Side-chain replacements in a nanobody designed against a SnoaL-like protein

The target was a SnoaL-like domain-containing protein from Actinomycetes.

Target sequence: MTVEDLTLLRYYAAVDANDYTAALALVSPDIEFSIVLPDRTIRGSDRDGISDYLNGRGEANRRHTPLRTGRDGDLEFVYGAVIENDTVTTGHFLAAARIDTDGRLAGYQVVFEPQPVLLPKETDGE

Starting nanobody, numbered sequentially along the chain: EVQLVESGGGVVQPGGSLRLSCVASRINFRGYTMAWYRQTPGNQRDWLATILADGSTHYADSVKGRFTVSRDNAKNTVYLQMNSLRPEDTALYYCRDSVYDYWGQGTLVTVSS

The predicted pose of the binder on its target:
Amino acid sequence: MTVEDLTLLRYYAAVDANDYTAALALVSPDIEFSIVLPDRTIRGSDRDGISDYLNGRGEANRRHTPLRTGRDGDLEFVYGAVIENDTVTTGHFLAAARIDTDGRLAGYQVVFEPQPVLLPKETDGE
Amino acid sequence: EVQLVESGGGVVQPGGSLRLSCVASRINFRGYTMAWYRQTPGNQRDWLATILADGSTHYADSVKGRFTVSRDNAKNTVYLQMNSLRPEDTALYYCRDSVYDYWGQGTLVTVSS
């Protein structure tokens, strides 16, 4: 289930399409961010930091598939699966973002974990 | 930073076997999803196999039943066991981590009579 009006979802759609120009257009120049990976945390305080992160990873066949979403005021939430090569769920992410008055990500936190899987197993045969 | 080094490539006859290794540095390998790809000149890299942090494995249809991916977390090593090799398996083989998207330099496998 996707809530198409979340800025976070539009950001991930652009990232997944490897359209980093479109992705960065959704990011505030002064964004504060934290990207938590299994054994490293990447932090930054401007859009160049996001640009460096995206370009440093390069292009991939990867999608951020939302599973649960929410919004409370200017704060958006997404819990989702990371899918590679169309078929492989490599783990799950939990993201939160504050959206500024220009409609851009001004604060961003994401955690990616291979385990645990939070939602009951009822998928298409992983 | 993570560095990935593939080894074990070589020349083998059709029907033969090879075992490739990929050694990763500077990480707790337990938390990583690792994958194997291969590439022929002028073509994109083709995904072959993935092993997740929990040890579960996934394979492309073209290699299912012939290739087996495994890992030894104590050695920060992932393996690709390739059996029943065919001439079309001739390629440069790469490992990749799916957390940070690092690639190795590749190891060449040539299958020829």
């Amino acid at each position: 289930m996707t809530v198409e009006d979340l800025t976070l979802l539009r950001y991930y759609a652009a990232v997944d399409a490897n359209d980093y120009t479109a992705a960065l257009a959704l990011v505030s120049p002064d964004i504060e961010f934290s990207i938590v990976l299994p054994d490293r945390t990447i932090r930054g305080s401007d859009r160049d930091g996001i640009s460096d992160y995206l370009n440093g990873r390069g292009e991939a066949n990867r999608r951020h598939t939302p599973l649960r979403t929410g919004r409370d005021g200017d704060l958006e939430f997404v819990y989702g699966a990371v899918i590679e090569n169309d078929t492989v769920t490599t783990g799950h992410f939990l993201a939160a973002a504050r959206i500024d008055t220009d409609g851009r990500l001004a604060g961003y936190q994401v955690v990616f974990e291979p385990q645990p899987v939070l939602l009951p197993k009822e998928t298409d045969g992983e | 930073e993570v560095q990935l080094v593939e080894s074990g490539g070589g020349v083998v006859q059709p029907g033969g076997s090879l075992r490739l290794s990929c050694v990763a540095s500077r990480i707790n390998f337990r938390g990583y999803t690792m994958a194997w790809y291969r590439q022929t000149p002028g073509n994109q890299r083709d995904w072959l196999a993935t092993i997740l942090a929990d040890g579960s494995t996934h394979y492309a249809d073209s290699v299912k039943g012939r290739f087996t991916v495994s890992r030894d977390n104590a050695k920060n090593t992932v393996y690709l066991q390739m059996n029943s090799l065919r001439p079309e398996d001739t390629a440069l083989y790469y490992c990749r981590d799916s957390v940070y998207d690092y690639w190795g330099q590749g190891t060449l496998v040539t299958v020829s009579s």

All structures and binding outcomes described here were computational predictions, not measurements.

Applied to the starting design, G to L at position 31 and Y to H at position 32 were predicted to favor binding greatly. In CDR1, G31 had only grazed target P38 and P114, whereas L31 rested against P38. H32 kept the hydrogen bond to target D39 but lost the tyrosine's packing there. Nonpolar contact with the proline ring plausibly helped, although neither replacement was tested alone. Both entered the baseline, the best design so far.

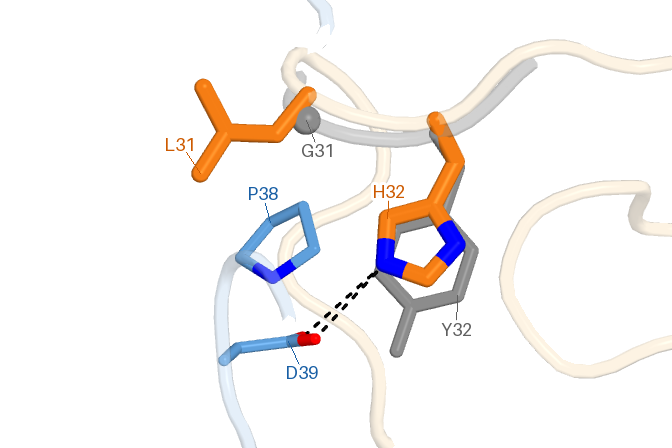
G to L at position 31 and Y to H at position 32 near target P38 and D39, with old side chains gray, new ones orange and target residues blue. Dashes in these pictures mark polar contacts in a single prediction; some don't hold up in repeat predictions, and the text doesn't count them.

With I to L at position 27 and L to F at position 52, predicted engagement with the target faded sharply. I27 in CDR1 had lightly touched target D39, and L52 in CDR2 had skirted target V88 and T89. The variant could not be placed reliably on the target, so the cause remained unresolved, and it was discarded.

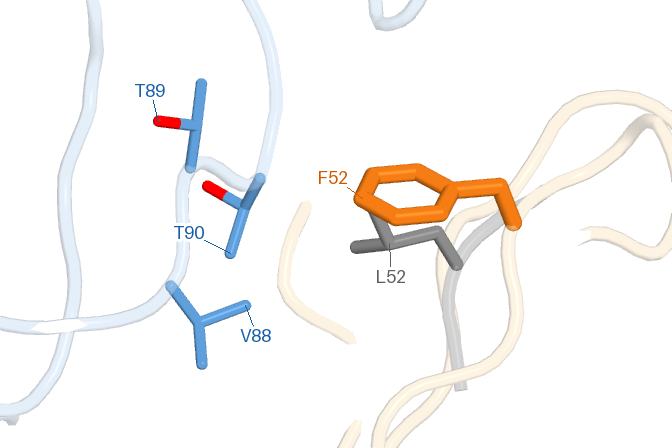
L to F at position 52, with target V88, T89 and T90.

In the model, V to G at position 99 and Y to Q at position 100 left the binder far worse at binding. In the baseline's CDR3, V99 lay against target P38 and formed a backbone hydrogen bond to R57, while Y100 covered target L37, D39 and R40 and hydrogen-bonded to D39. The variant had no dependable binding position and was dropped. Losing two packing side chains and loosening the loop with glycine were plausible causes.

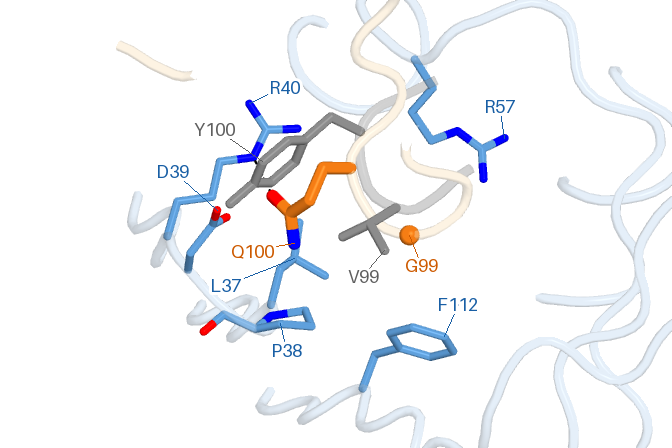
V to G at position 99 and Y to Q at position 100, with target L37, P38, D39, R40, R57 and F112.

The next variant carried L to W at position 31 and was predicted to bind more weakly than the baseline. Where leucine had sat against target P38, tryptophan only brushed P38 and P114. The broad, rigid ring apparently fitted these loop prolines less well, so L31 stayed.

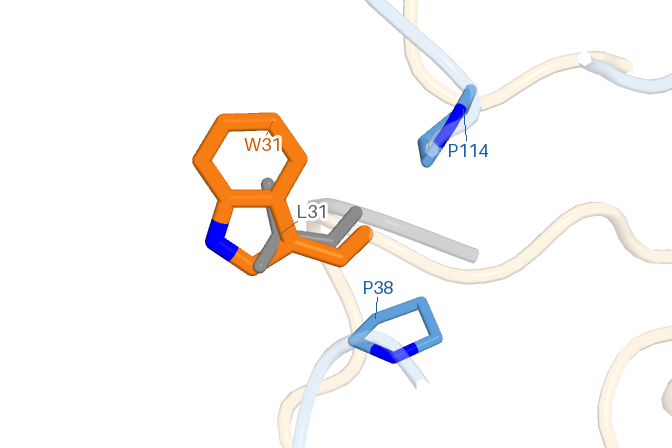
L to W at position 31, with target P38 and P114.

Applied to the baseline, H to Y at position 58 was computed to be roughly binding-neutral. Either ring at this CDR2 position leaned on target V88, and binder D54 gained a hydrogen bond to target Q115 without evident benefit. The site seemed to accept both aromatic side chains, and H58 was kept.

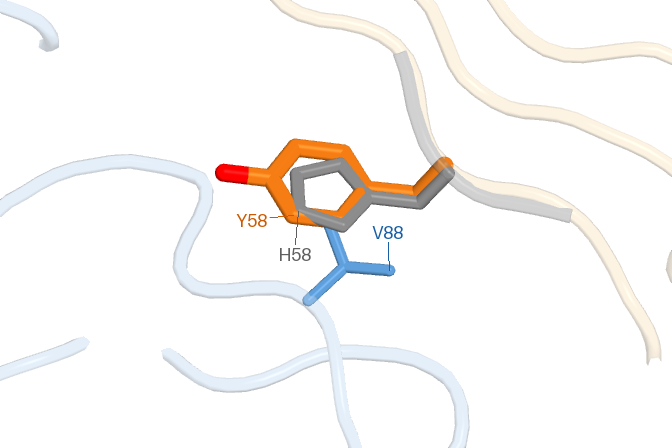
H to Y at position 58, with target V88.

With I to P at position 27, modelled engagement fell steeply. Proline made closer contact with target D39 than isoleucine had, but neighboring binder N28 lost its backbone hydrogen bond to D39. Proline's restricted backbone may have bent CDR1 away from that bond. I27 was retained.

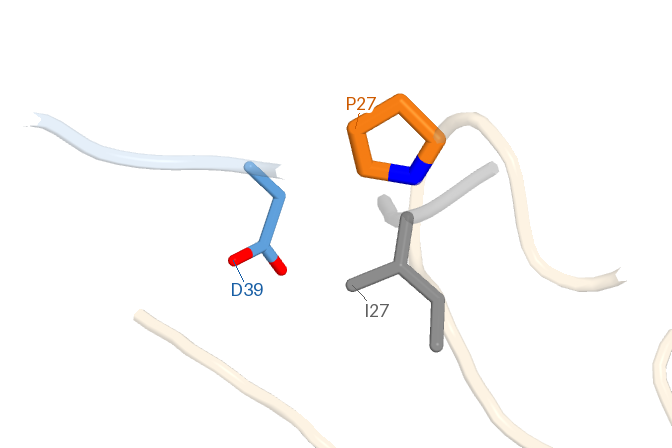
I to P at position 27 near target D39, with the old binder superimposed on the new pose.

In the model, I to K at position 27 and H to K at position 32 left the binder much less able to bind. Both original residues had been near target D39, with H32 hydrogen-bonded to it. Although lysine can pair with aspartate, the predicted placement became too uncertain to interpret. Nearby opposite charge was evidently no guarantee of a fit, and neither lysine was kept.

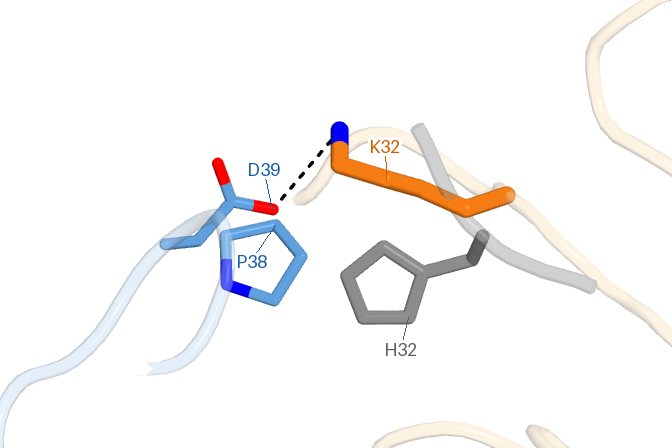
H to K at position 32, with target P38 and D39.

A variant with T to S at position 50 was expected to bind more weakly than the baseline. Both CDR2 residues contacted target V88, so the contacts did not explain the decline. Threonine's extra methyl group may have fitted the valine more snugly or steadied the binder's own strand. T50 remained.

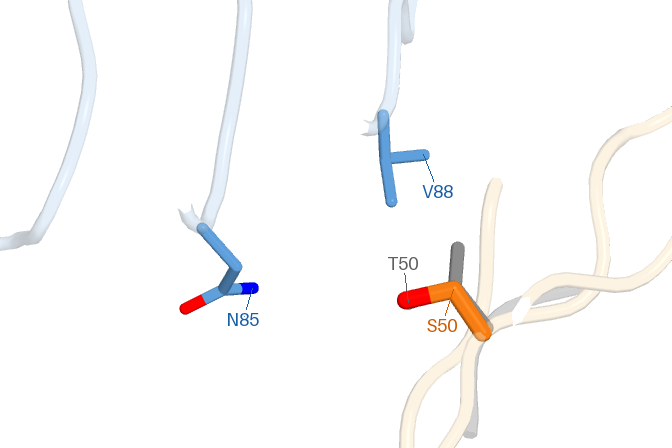
T to S at position 50, with target N85 and V88.

Applied together, S to G at position 98 and Y to E at position 100 were predicted to disfavor binding heavily. S98 had hydrogen-bonded to target E84 and, through its backbone, to R57 and R62. Glycine lost these bonds, and binder V99 lost its own to R57. E100 still touched target L37 and R40 and gained a salt bridge to R40, but brought negative charge close to D39. That repulsion and the broken bond network probably outweighed the new ion pair. The baseline was unchanged.

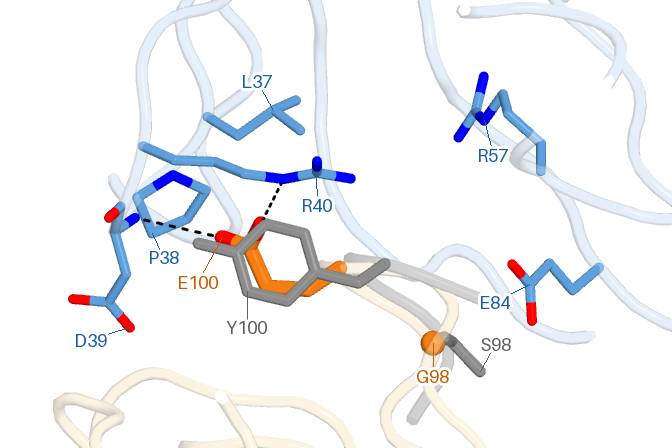
S to G at position 98 and Y to E at position 100, with target L37, P38, D39, R40, R57 and E84.

With L to P at position 52, predicted engagement intensified. Proline, like leucine, made only slight contact with target V88 and T89. The gains lay elsewhere: binder L31 and A53 settled against target P114, and H32 against D39. Proline may have held CDR2 in a shape that seated the surrounding residues better. This variant became the baseline.

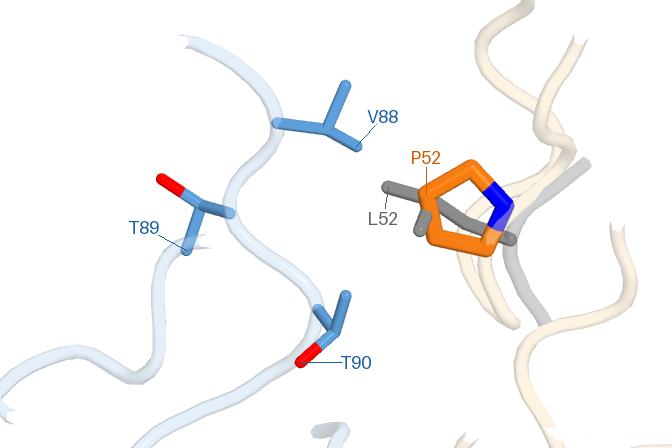
L to P at position 52, with target V88, T89 and T90.

In the model, N to D at position 28 and V to N at position 99 left the binder far worse at binding. D28 preserved the backbone hydrogen bond to target D39, although it placed an acid in that neighborhood. N99 lost valine's packing on target P38 and its backbone bond to R57, and binder S98 also released R57. A polar side chain probably suited the pocket near target L37, P38 and F112 poorly, but the replacements were not separated. Both were rejected.

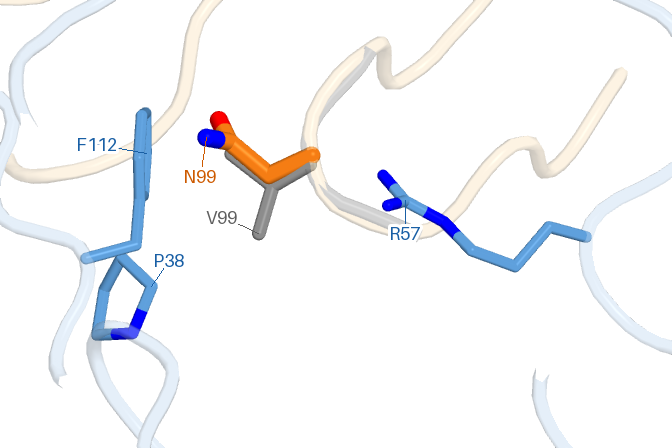
V to N at position 99, with target P38, R57 and F112.

The variant combining P to S at position 52 and A to V at position 53 was predicted to bind less strongly than the baseline. S52 remained marginal to target V88 and T89, and V53 met P114 as alanine had, while binder S98 lost its backbone bond to target R62. The local contacts explained little, though a more flexible CDR2 may have contributed. P52 and A53 stayed.

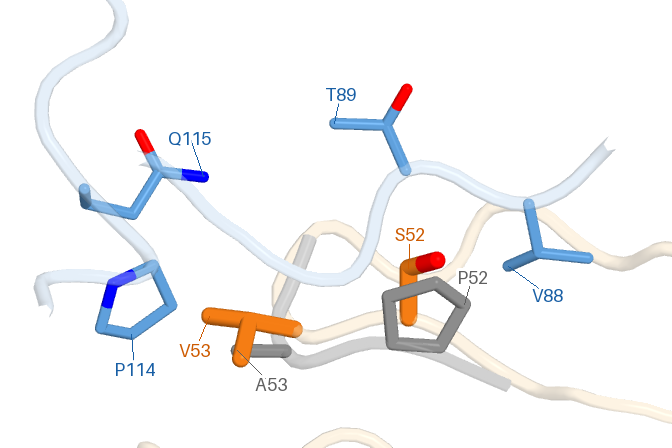
P to S at position 52 and A to V at position 53, with target V88, T89, P114 and Q115.

Applied to the baseline, H to F at position 32 and P to L at position 52 were computed to disfavor binding. F32 lay against target D39 but could not supply histidine's hydrogen bond. Binder V99 gained contact with target L37, yet S98 lost its bond to R57, and L31 and A53 lost the P114 contacts that had arrived with P52. This pattern was consistent with a shaping role for proline, although the lost D39 bond could also have mattered. Neither replacement was adopted.

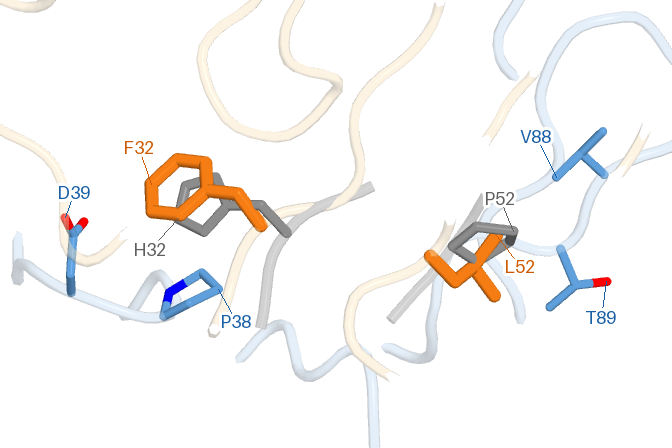
H to F at position 32 and P to L at position 52, with target P38, D39, V88 and T89.

With Y to S at position 100, modelled engagement dropped markedly. Tyrosine had spanned target L37, D39 and R40 and hydrogen-bonded to the latter two, whereas serine scarcely reached R40. Binder S98 and V99 also lost their backbone bonds to the target arginines. The large ring therefore appeared to brace the neighboring CDR3 residues as well as cover the target, and it was retained.

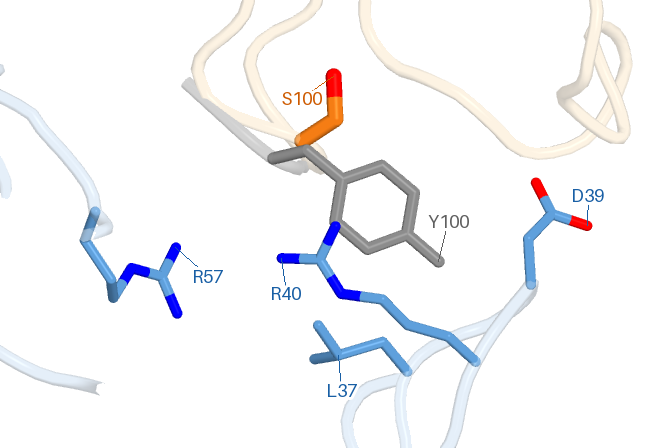
Y to S at position 100, with target L37, D39, R40 and R57.

In the model, D to E at position 54 and D to S at position 101 left the binder much worse at binding. Position 54 stayed peripheral to target Q115. D101 had formed salt bridges with target R57, on a helix, and R62, on a strand, while serine offered only hydrogen bonds. Binder S98 and Y100 each lost a hydrogen bond too. Losing the ion pairs was the likelier cause, despite relief of a repulsion with target E84. Both aspartates were kept.

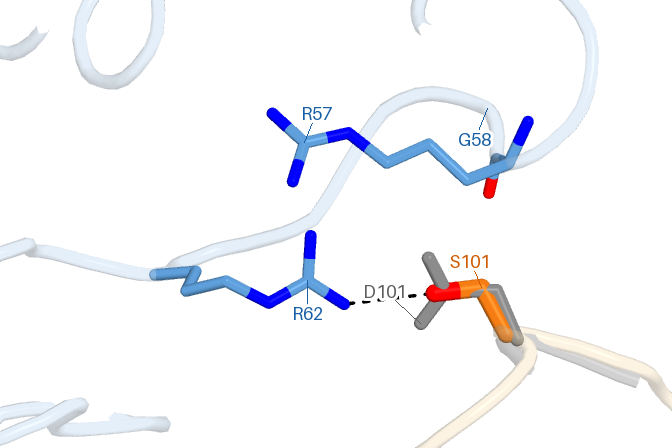
D to S at position 101, with target R57, G58 and R62.

A variant with T to I at position 33 and Y to F at position 100 was predicted to bind more strongly than the baseline. I33 in CDR1 gave up a hydrogen bond to the backbone of target T90 but contacted both T90 and F112. F100 stayed against target D39 and R40, without tyrosine's hydrogen bonds or L37 contact. Binder L31 and H32 also lost packing on target P114 and D39, respectively. New hydrophobic contact with F112 may have compensated, though neither replacement was isolated. Both joined the baseline.

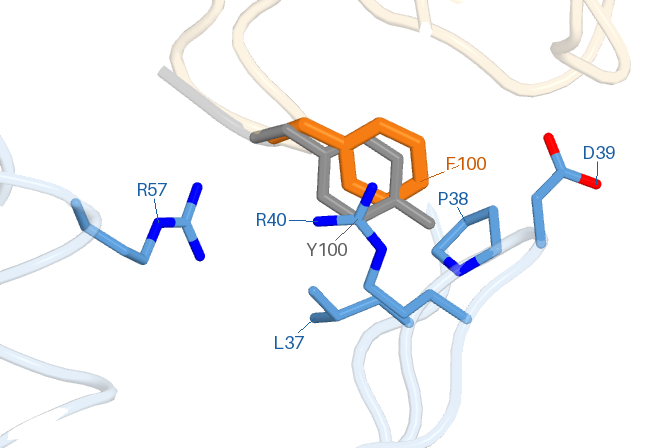
Y to F at position 100, with target L37, P38, D39, R40 and R57.

Applied to this baseline, I to R at position 27 and Y to E at position 102 were predicted to be about binding-neutral. R27, like isoleucine, only skimmed target D39, although binder N28 gained packing and a hydrogen bond there. In CDR3, Y102 had made no consistent target contact, whereas E102 formed a salt bridge with target R40. Such peripheral polar contacts may have barely repaid the cost of shedding water. The baseline stood.

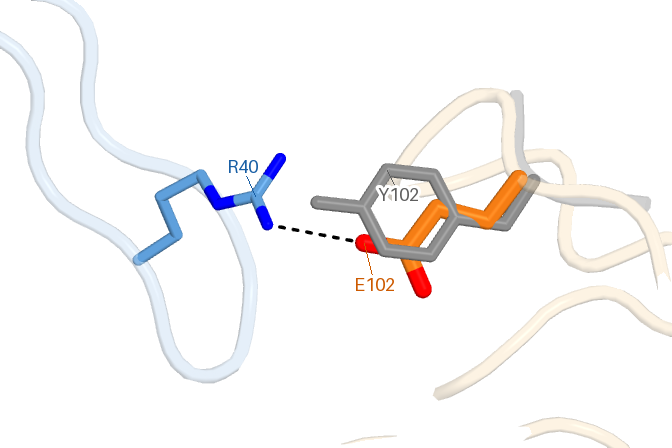
Y to E at position 102, with target R40.

The best design overall carried L31, H32, I33, P52 and F100 as its replacements. It had a confidently modelled interface and was predicted to bind far better than the starting nanobody.

Final sequence: EVQLVESGGGVVQPGGSLRLSCVASRINFRLHIMAWYRQTPGNQRDWLATIPADGSTHYADSVKGRFTVSRDNAKNTVYLQMNSLRPEDTALYYCRDSVFDYWGQGTLVTVSS

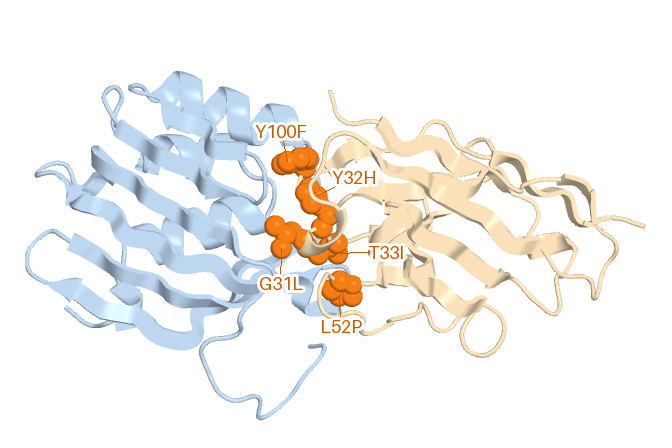
The final complex, with the target pale blue, the binder pale orange and side chains differing from the start shown as orange spheres.

Overall, the predictions favored a CDR3 that combined polar anchoring with nonpolar packing: S98 bonded to target R57, R62 and E84, hydrophobic V99 against P38, an aromatic ring at position 100 over D39 and R40, and acidic D101 between the two arginines. In CDR1, they favored a medium-sized aliphatic residue at position 31 for target P38, hydrogen bonds to D39 from H32 and the N28 backbone, and, alongside F100, isoleucine at position 33 for T90 and F112. In CDR2, they favored proline at position 52, with A53 against target P114 and with T50 and an aromatic residue at position 58 against V88. Framework Y37 and W47, never varied, completed the interface at target N85 and V88.

The predictions argued against proline at position 27, tryptophan at position 31, and serine at positions 50 and 100. Every variant that altered S98, V99 or D101 also fared far worse, though always with a second replacement present. Added charges gave no predicted gain, whereas the favored designs preserved the CDR3 bonds to the target arginines and extended nonpolar contact around them.